Q: The target here is an ATP-binding protein from Croceicoccus, or possibly one domain of it. What stands out at its binding site is an arginine just ahead of a greasy helical stretch. Which residue is it, and how does the starting binder meet it?
Target sequence: MPSRSDPFIRVPANLEAVRDLAAWAQGACSDAGVADDIALELELALVEAATNIVVHAMPGDGNADAVGEITCTAHFTADAVRFTLNDDGAPAPAGTFTTATTPADPLAETGRGMAILQLCIDELEYSRANGRNRLELRRRLPAR
Starting binder, 67 residues: SRRREVARAEARLDFALDLFDRMSVDLAKKLADIIEEIIEDLPDHPDAAEWRGKLREFYRRIEEAEQ

Modelled complex:
Amino acid sequence: MPSRSDPFIRVPANLEAVRDLAAWAQGACSDAGVADDIALELELALVEAATNIVVHAMPGDGNADAVGEITCTAHFTADAVRFTLNDDGAPAPAGTFTTATTPADPLAETGRGMAILQLCIDELEYSRANGRNRLELRRRLPAR
Amino acid sequence: SRRREVARAEARLDFALDLFDRMSVDLAKKLADIIEEIIEDLPDHPDAAEWRGKLREFYRRIEEAEQ
Repeated sequence: MPSRSDPFIRVPANLEAVRDLAAWAQGACSDAGVADDIALELELALVEAATNIVVHAMPGDGNADAVGEITCTAHFTADAVRFTLNDDGAPAPAGTFTTATTPADPLAETGRGMAILQLCIDELEYSRANGRNRLELRRRLPAR
Repeated sequence: SRRREVARAEARLDFALDLFDRMSVDLAKKLADIIEEIIEDLPDHPDAAEWRGKLREFYRRIEEAEQ
């Protein structure tokens, strides 16, 4: 049985499965009582993040990897929601998750992904350790 | 790579259109500006006309929602 306090999903790293991740996140947000507009923004953020993981794993670029998996854990508190994605793919290219000081300043393709994420989340943290990528997306929830 | 750029552009457009009915007008406008720039970076792509058609439909729905 899945834990109700920390929902979890594992999907294959392909573009069709990104839709499964989005649907899972909507359900997790709904179960936690997150407002529909915030839940949608979190779906968009997860889709953007997961799409970047998937396209990095695509074959045909000389660094093609075997089909991998993406895992995601959700954590809800009264004042925040956090999604943590993990994958075993190659490290994210330098600058992929560089924080911009202004939203929607898409100077490069990686900057456009950050612009979409910045519409949707408050904080992003990327790290790489033990051959795994970890990406944390955090959004503050309004006080009741 | 160009192949990765295309895959990202397609995914972004498809998800944006699928989610449009649930978006606030403010979010939809901001997202449309980013998507338009993505398409403009790939002007000679064989699917660019199709993508511009999808983006036109996205803007049309935004205008209708503002009425």

A: It is the target's Arg112. The binder's helix 2 lays Ile38 against it and pairs Asp41 with it by charge, while Leu31 and Ile34 cover the target's Ile116 nearby. The binder's helix 1 runs past target acids, with its Arg22 pairing with Glu43. Every structure and every binding effect discussed here is computed, not measured, so real binding remains unknown.

Q: Take a candidate with Asp14Ala and Arg22Glu on helix 1 and Leu31Glu on helix 2. Does it weaken or strengthen binding to the target?

A: It weakens it, by a large predicted margin, and is dropped. Arg22 had packed on the target's Leu40 and paired with Glu43, Leu31 had covered Leu44 and Ile116, and Asp14 had only grazed Arg19. The new side chains can't be placed reliably. A likely reason is charge: one new acid would face Glu43, and another would enter a greasy patch.

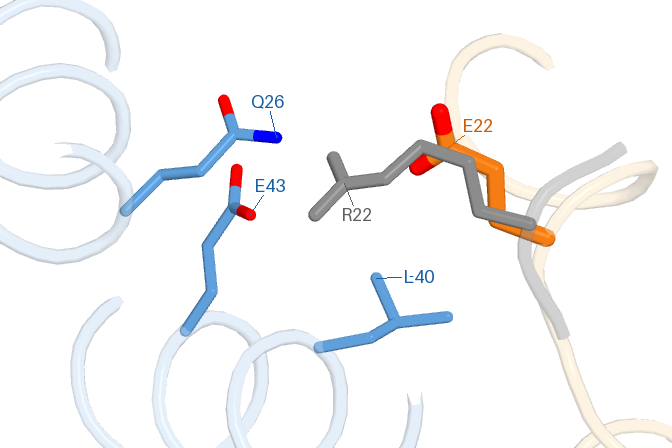
Arg22Glu near the target's Gln26, Leu40 and Glu43, with the old side chain gray, the new one orange and the target blue. Dashes in these pictures mark polar contacts in a single prediction; the discussion ignores those that don't recur across predictions.

Q: Next, Arg3Glu near the start of helix 1, with Leu31Asp on helix 2. Does this pair weaken binding?

A: Yes, severely, according to the prediction, so the start remains the best design so far. Arg3 had packed on the target's Met58 and hydrogen-bonded to the backbone of Pro59; Glu3 holds nothing steadily. Asp31 keeps Ile116 but loses Leu44, perhaps because a short acid suits a greasy patch poorly. The binder's Ala7 and Arg8 also lose contacts.

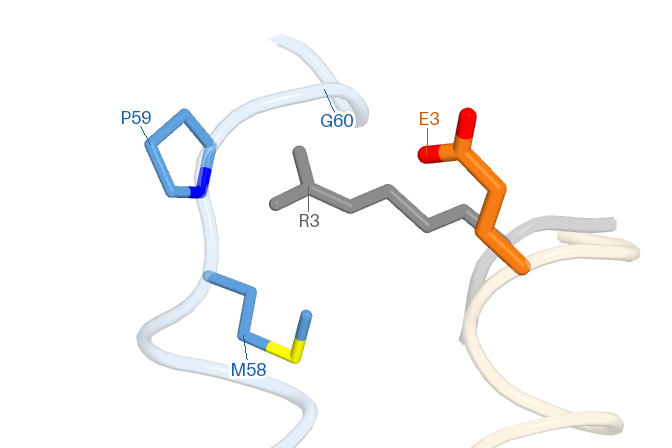
Arg3Glu beside the target's Met58, Pro59 and Gly60.

Q: Label the candidate with Phe15Tyr and Arg22Gln on helix 1 and Asp41Lys on helix 2: gain, loss or neutral?

A: Loss, and a large one by prediction; it is not kept. Tyr15 hydrogen-bonds to the target's Glu43 and touches Leu44 and Val47, but gives up Val18 and Arg19. Gln22 still packs on Leu40 without the charge pairing to Glu43. Lys41 replaces an attraction to Arg112 with a like charge, which probably hurts.

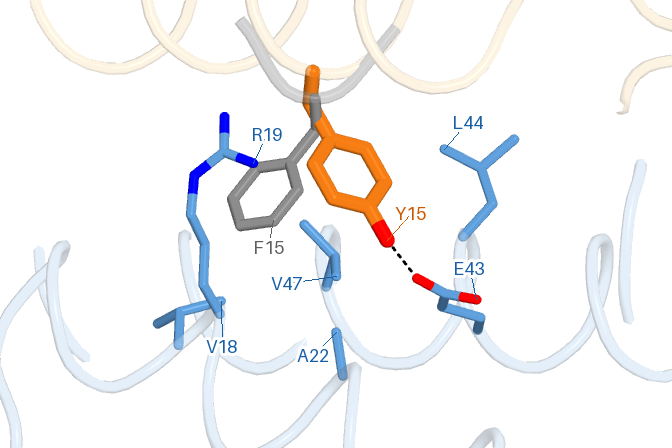
Phe15Tyr among the target's Val18, Arg19, Ala22, Glu43, Leu44 and Val47.

Q: Were the binder to carry Glu5Gln, Ala7Val and Arg8His, all on helix 1, how would it fare against the best design so far?

A: Likely better, so all three replacements are carried forward. His8 gives up Arg8's salt bridge with the target's Glu109 and settles on Thr51, Asn52 and Val55. Val7 leaves Met58 for light contact with Leu15 and Val55, and Gln5 merely grazes Glu109, as Glu5 did. Arg3 and Arg12 lose contacts too, so the contacts don't explain the predicted gain.

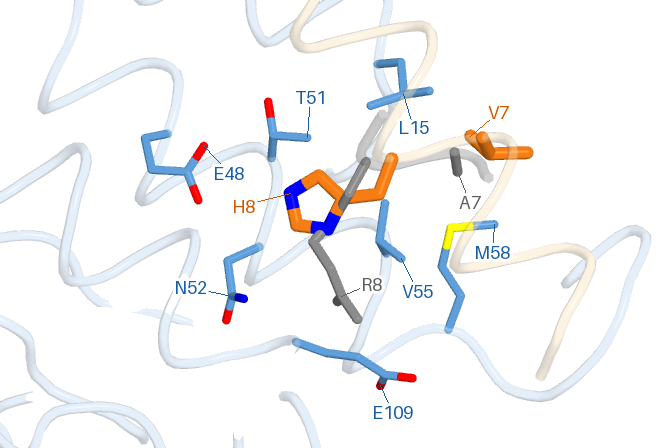
Arg8His and Ala7Val near the target's Leu15, Glu48, Thr51, Asn52, Val55, Met58 and Glu109.

Q: Estimate whether Asp18Glu on helix 1, together with Trp51Phe on helix 3, improves, impairs or maintains binding.

A: It likely improves binding, and both replacements stay. Glu18 keeps the salt bridge with the target's Arg19 that Asp18 had. Residue 51 has no steady target contact before or after. The contacts leave the gain unexplained, and the two replacements can't be separated.

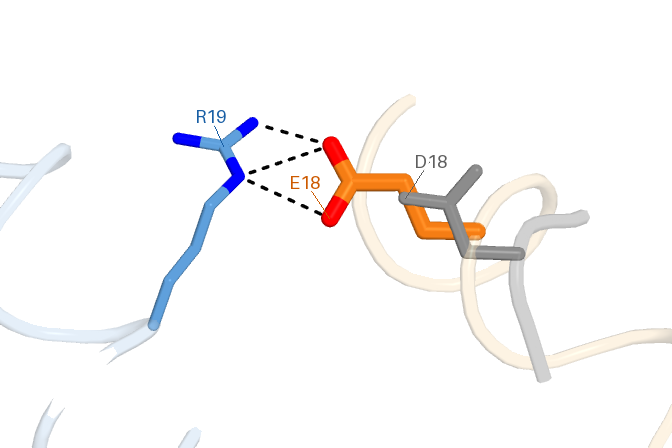
Asp18Glu facing the target's Arg19.

Q: Is a candidate with Arg22Lys on helix 1 and Leu27Thr and Leu31Ala on helix 2 expected to keep, gain or lose binding?

A: It is expected to lose a great deal, so it is set aside. Lys22 still packs on the target's Leu40 but no longer pairs with Glu43. Thr27 swaps Leu44 and Leu119 for Glu41, and Ala31 has only faint contact with Ile116. The smaller side chains on helix 2 probably cover too little greasy surface.

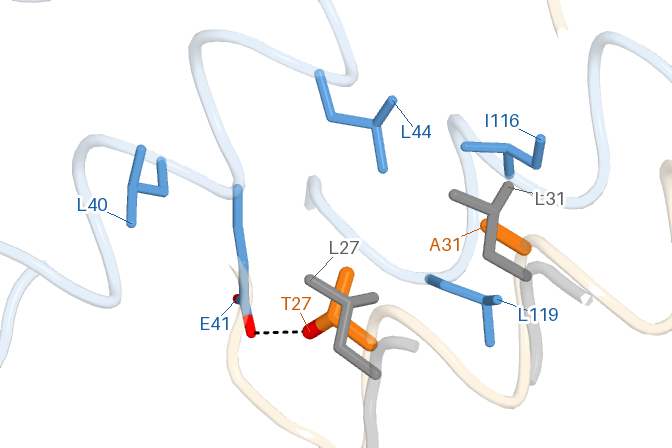
Leu27Thr and Leu31Ala near the target's Leu40, Glu41, Leu44, Ile116 and Leu119.

Q: Now Leu27Asn and Glu37Gln, both on helix 2. Do they weaken or strengthen binding?

A: They weaken it, with a large predicted drop, and neither is kept. Asn27 gains a hydrogen bond to the target's Glu41 but leaves Leu44 and Leu119. Gln37 packs on Arg112, which Glu37 had only grazed. A polar side chain at 27 probably fits the leucines badly.

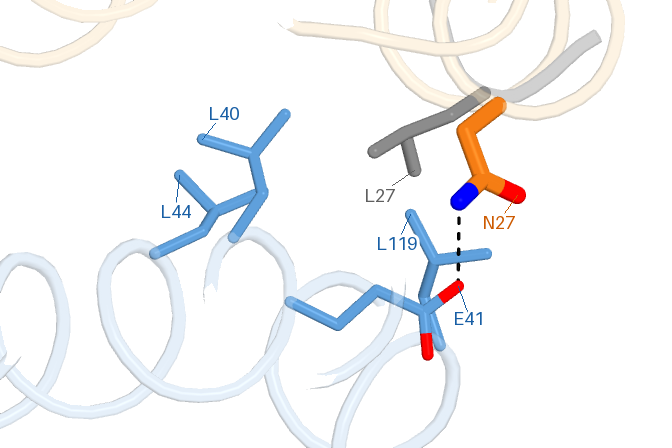
Leu27Asn by the target's Leu40, Glu41, Leu44 and Leu119.

Q: Does the pair Leu31Lys and Ile38Val, again on helix 2, weaken binding?

A: Yes, strongly, in the prediction; the best design so far stands. Lys31 makes only faint contact with the target's Leu44 and Ile116, where Leu31 had packed firmly. Val38 still packs on Arg112, as Ile38 did. The charged chain at 31 is the likelier problem, though the pair was not split.

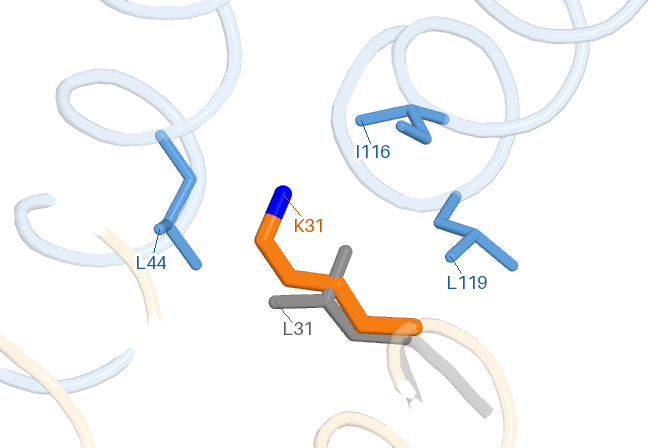
Leu31Lys against the target's Leu44, Ile116 and Leu119.

Q: Label the candidate with Val7Gln and Glu18Val on helix 1 and Ile34Asn on helix 2.

A: Loss, again large by prediction, and it is rejected. Asn34 keeps the target's Ile116 but loses Ala115 and Leu119. Val18 cannot pair with Arg19, and Gln7 moves from Met58 to Val55. His8 gains a hydrogen bond to His56, yet the whole still ranks far lower, perhaps because polar Asn34 suits its greasy surroundings poorly.

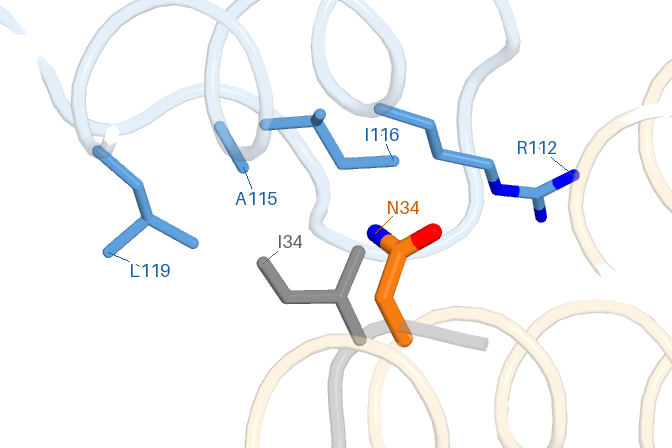
Ile34Asn near the target's Arg112, Ala115, Ile116 and Leu119.

Q: Were the binder to carry Val7Ile, Glu18Asp and Ile34Thr, at those same three positions, how would it fare?

A: Likely worse than the best design so far, which is retained. Asp18 keeps the salt bridge with the target's Arg19. Thr34 holds Ile116 but not Ala115 or Leu119, and Ile7 has only light contact with Leu15 and Val55. The more polar Thr34 may be part of the cost, but the shares can't be told apart.

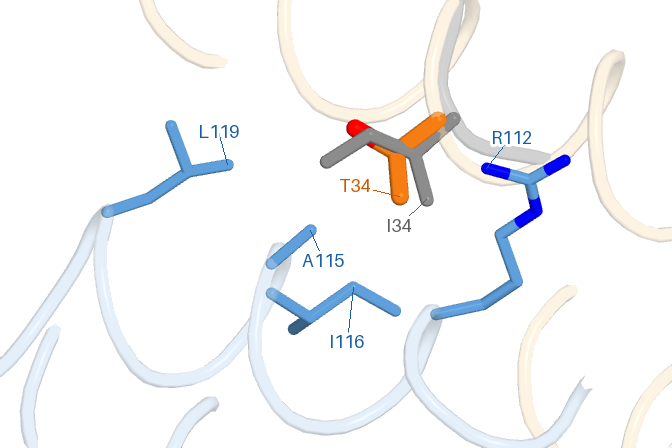
Ile34Thr near the target's Arg112, Ala115, Ile116 and Leu119.

Q: Estimate the effect of Val7Met and Glu18Gly on helix 1 with Ile38Phe on helix 2.

A: It likely impairs binding, and badly, so nothing is carried forward. Met7 still packs on the target's Met58, and Phe38 on Arg112. Gly18 has no side chain to reach Arg19, and that lost charge pairing is a plausible cause.

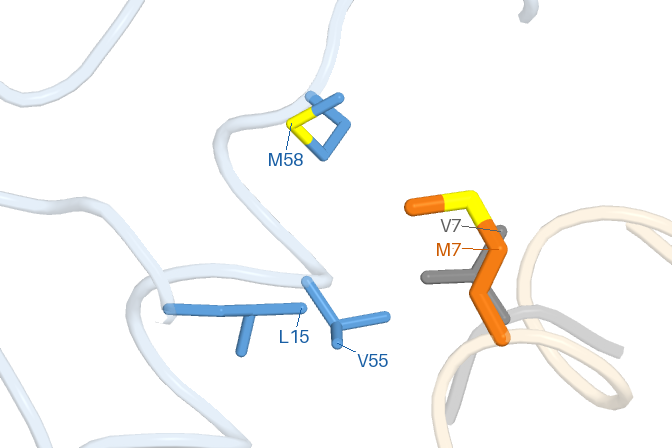
Val7Met beside the target's Leu15, Val55 and Met58.

Q: Is the candidate with His8Ile on helix 1 and Leu31Val on helix 2 expected to keep, gain or lose binding?

A: It is expected to lose binding, and it is dropped. Ile8 packs on the target's Val55 and His56 but leaves Asn52. Val31 touches Leu44, Ile116 and Leu119 only lightly, perhaps because it is smaller than leucine.

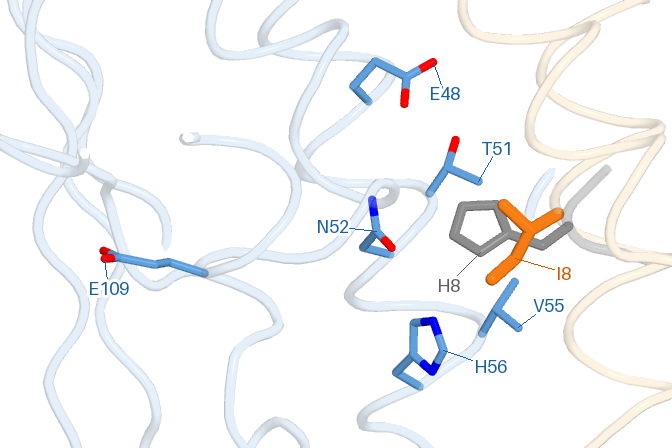
His8Ile around the target's Glu48, Thr51, Asn52, Val55, His56 and Glu109.

Q: Three replacements on helix 1 follow: His8Ser, Leu19Ala and Arg22Phe. Do they weaken or strengthen binding?

A: They weaken it, by a large predicted margin, and are discarded. His8 had packed on the target's Asn52 and Val55, Leu19 on Leu40 and Leu44, and Arg22 on Leu40 while pairing with Glu43. The new placements are too uncertain to read, but Phe22 cannot supply the lost charge.

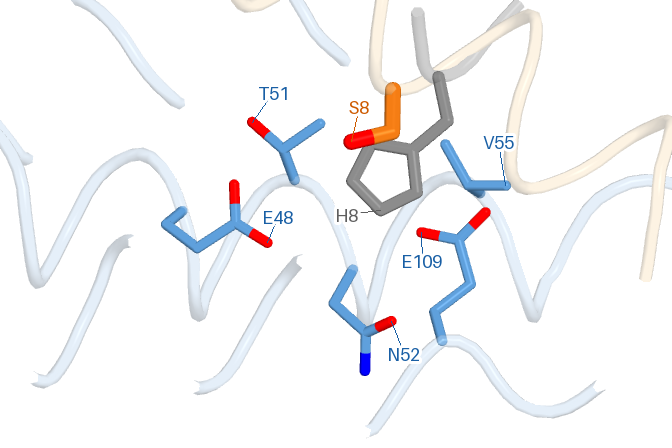
His8Ser laid onto the earlier design's pose, near the target's Glu48, Thr51, Asn52, Val55 and Glu109.

Q: Does a candidate with Arg4Ser and Phe15Gln on helix 1 and Lys30Met on helix 2 weaken binding?

A: Yes, and the predicted drop is large; the best design so far is unchanged. Arg4 had hydrogen-bonded to the backbone of the target's Val55 and Met58 and paired with Asp61, whereas Ser4 only skims Val55 and His56. Gln15 loses Val18 and Arg19, while Met30 still packs on Leu119. Short, neutral Ser4 probably can't replace arginine's reach and charge.

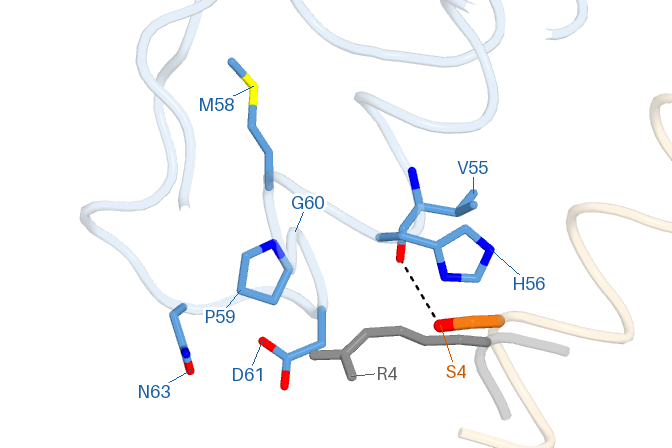
Arg4Ser near the target's Val55, His56, Met58, Pro59, Gly60, Asp61 and Asn63.

Q: Label the candidate with Ala11Val on helix 1, Leu27Phe on helix 2 and Tyr59Arg on helix 3.

A: Gain, by prediction, and all three replacements are carried forward. Phe27 keeps the target's Leu44 and Leu119 and adds Leu40, Glu41 and Cys120. Val11 moves from Leu15 to Thr51, and residue 59 touches nothing steadily before or after. The larger aromatic ring may help by covering more greasy surface, though the trio was never separated.

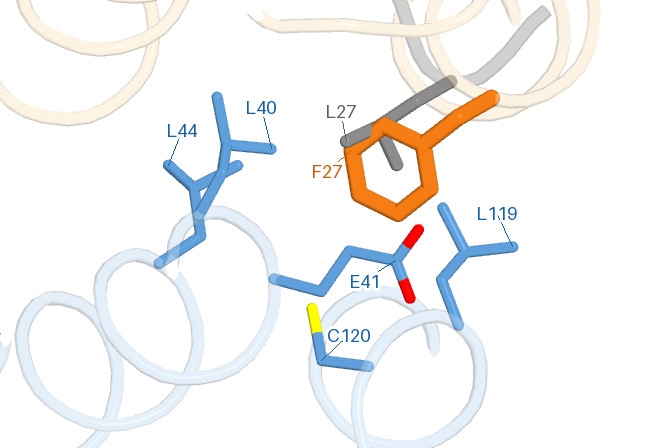
Leu27Phe among the target's Leu40, Glu41, Leu44, Leu119 and Cys120.

Q: Were the binder to carry Arg12Ser and Leu19Met, both on helix 1, how would it fare?

A: Likely worse than the best design so far, so it goes no further. Ser12 hydrogen-bonds to the target's Glu48 but loses Arg12's salt bridge there and its packing on Ile116. Met19 shifts from Leu44 to Leu40. The missing positive charge at 12 is a reasonable suspect.

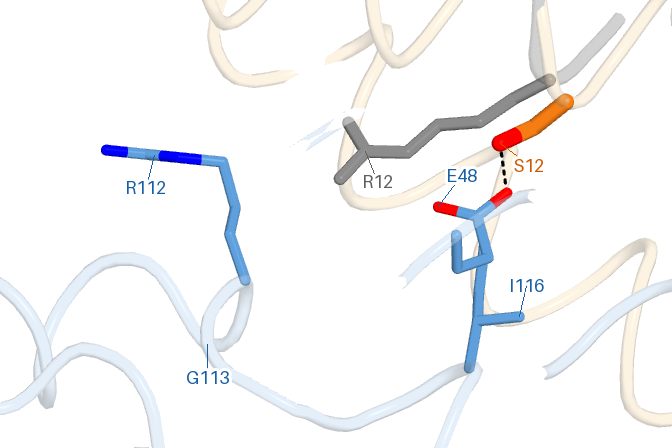
Arg12Ser near the target's Glu48, Arg112, Gly113 and Ile116.

Q: Estimate the effect of Asp14Arg with Arg22Glu, both on helix 1.

A: It likely impairs binding, and neither is kept. Glu22 still packs on the target's Leu40 but loses the salt bridges Arg22 made with Asp36 and Glu43. Arg14 sits near Arg19 with the same charge. Repulsion at both places is the probable reason.

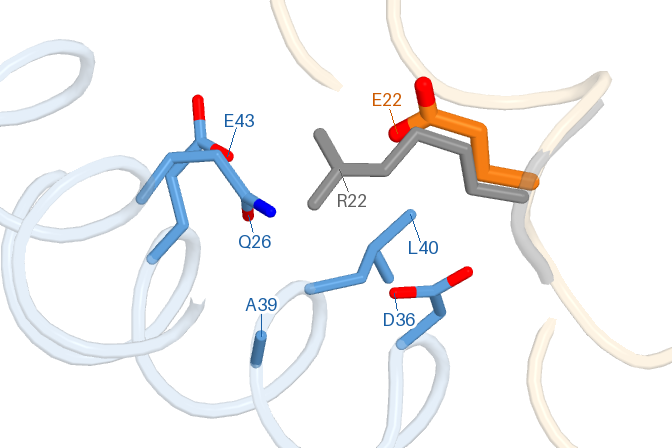
Arg22Glu near the target's Gln26, Asp36, Ala39, Leu40 and Glu43.

Q: Which design ends up best?

A: The one that took in Ala11Val, Leu27Phe and Tyr59Arg on top of the earlier gains. It is predicted to be far better than the start.
Final design: SRRRQVVHAEVRLDFALELFDRMSVDFAKKLADIIEEIIEDLPDHPDAAEFRGKLREFRRRIEEAEQ

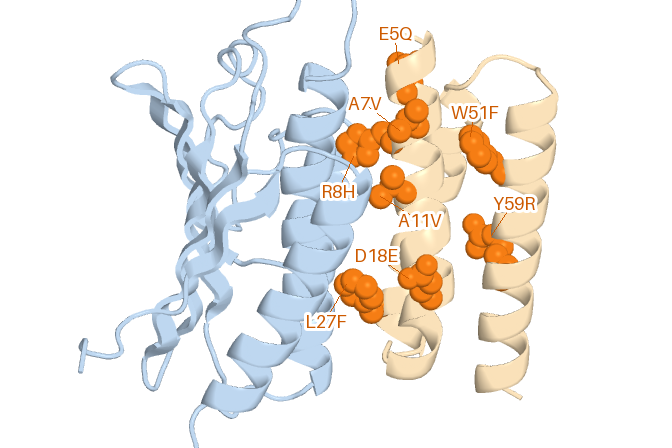
The whole final complex, with the target pale blue, the binder pale orange and the side chains that differ from the start as orange spheres.

Q: What does this target want from a binder?

A: The predictions favor a greasy helix 2: a large aromatic at 27, leucine at 31 and isoleucine at 34, over the target's Leu44, Ile116 and Leu119. Polar, charged or smaller replacements there always came with losses. On helix 1, they favor arginine at 22, which packs on Leu40 and pairs with Asp36 and Glu43; every substitute tried there sat in a losing candidate. Arginine at 4 and 12, phenylalanine at 15 and leucine at 19 also look worth keeping.

Histidine at 8, valine at 7 and glutamate at 18 belong to the best design, but the contacts don't fully explain why. Near the target's Arg112, an acid at 41 looks safer than a lysine. Avoid acids facing Glu43 and polar groups against the leucines. Since replacements were always tried together, each of these preferences is a lead, not a proven single effect.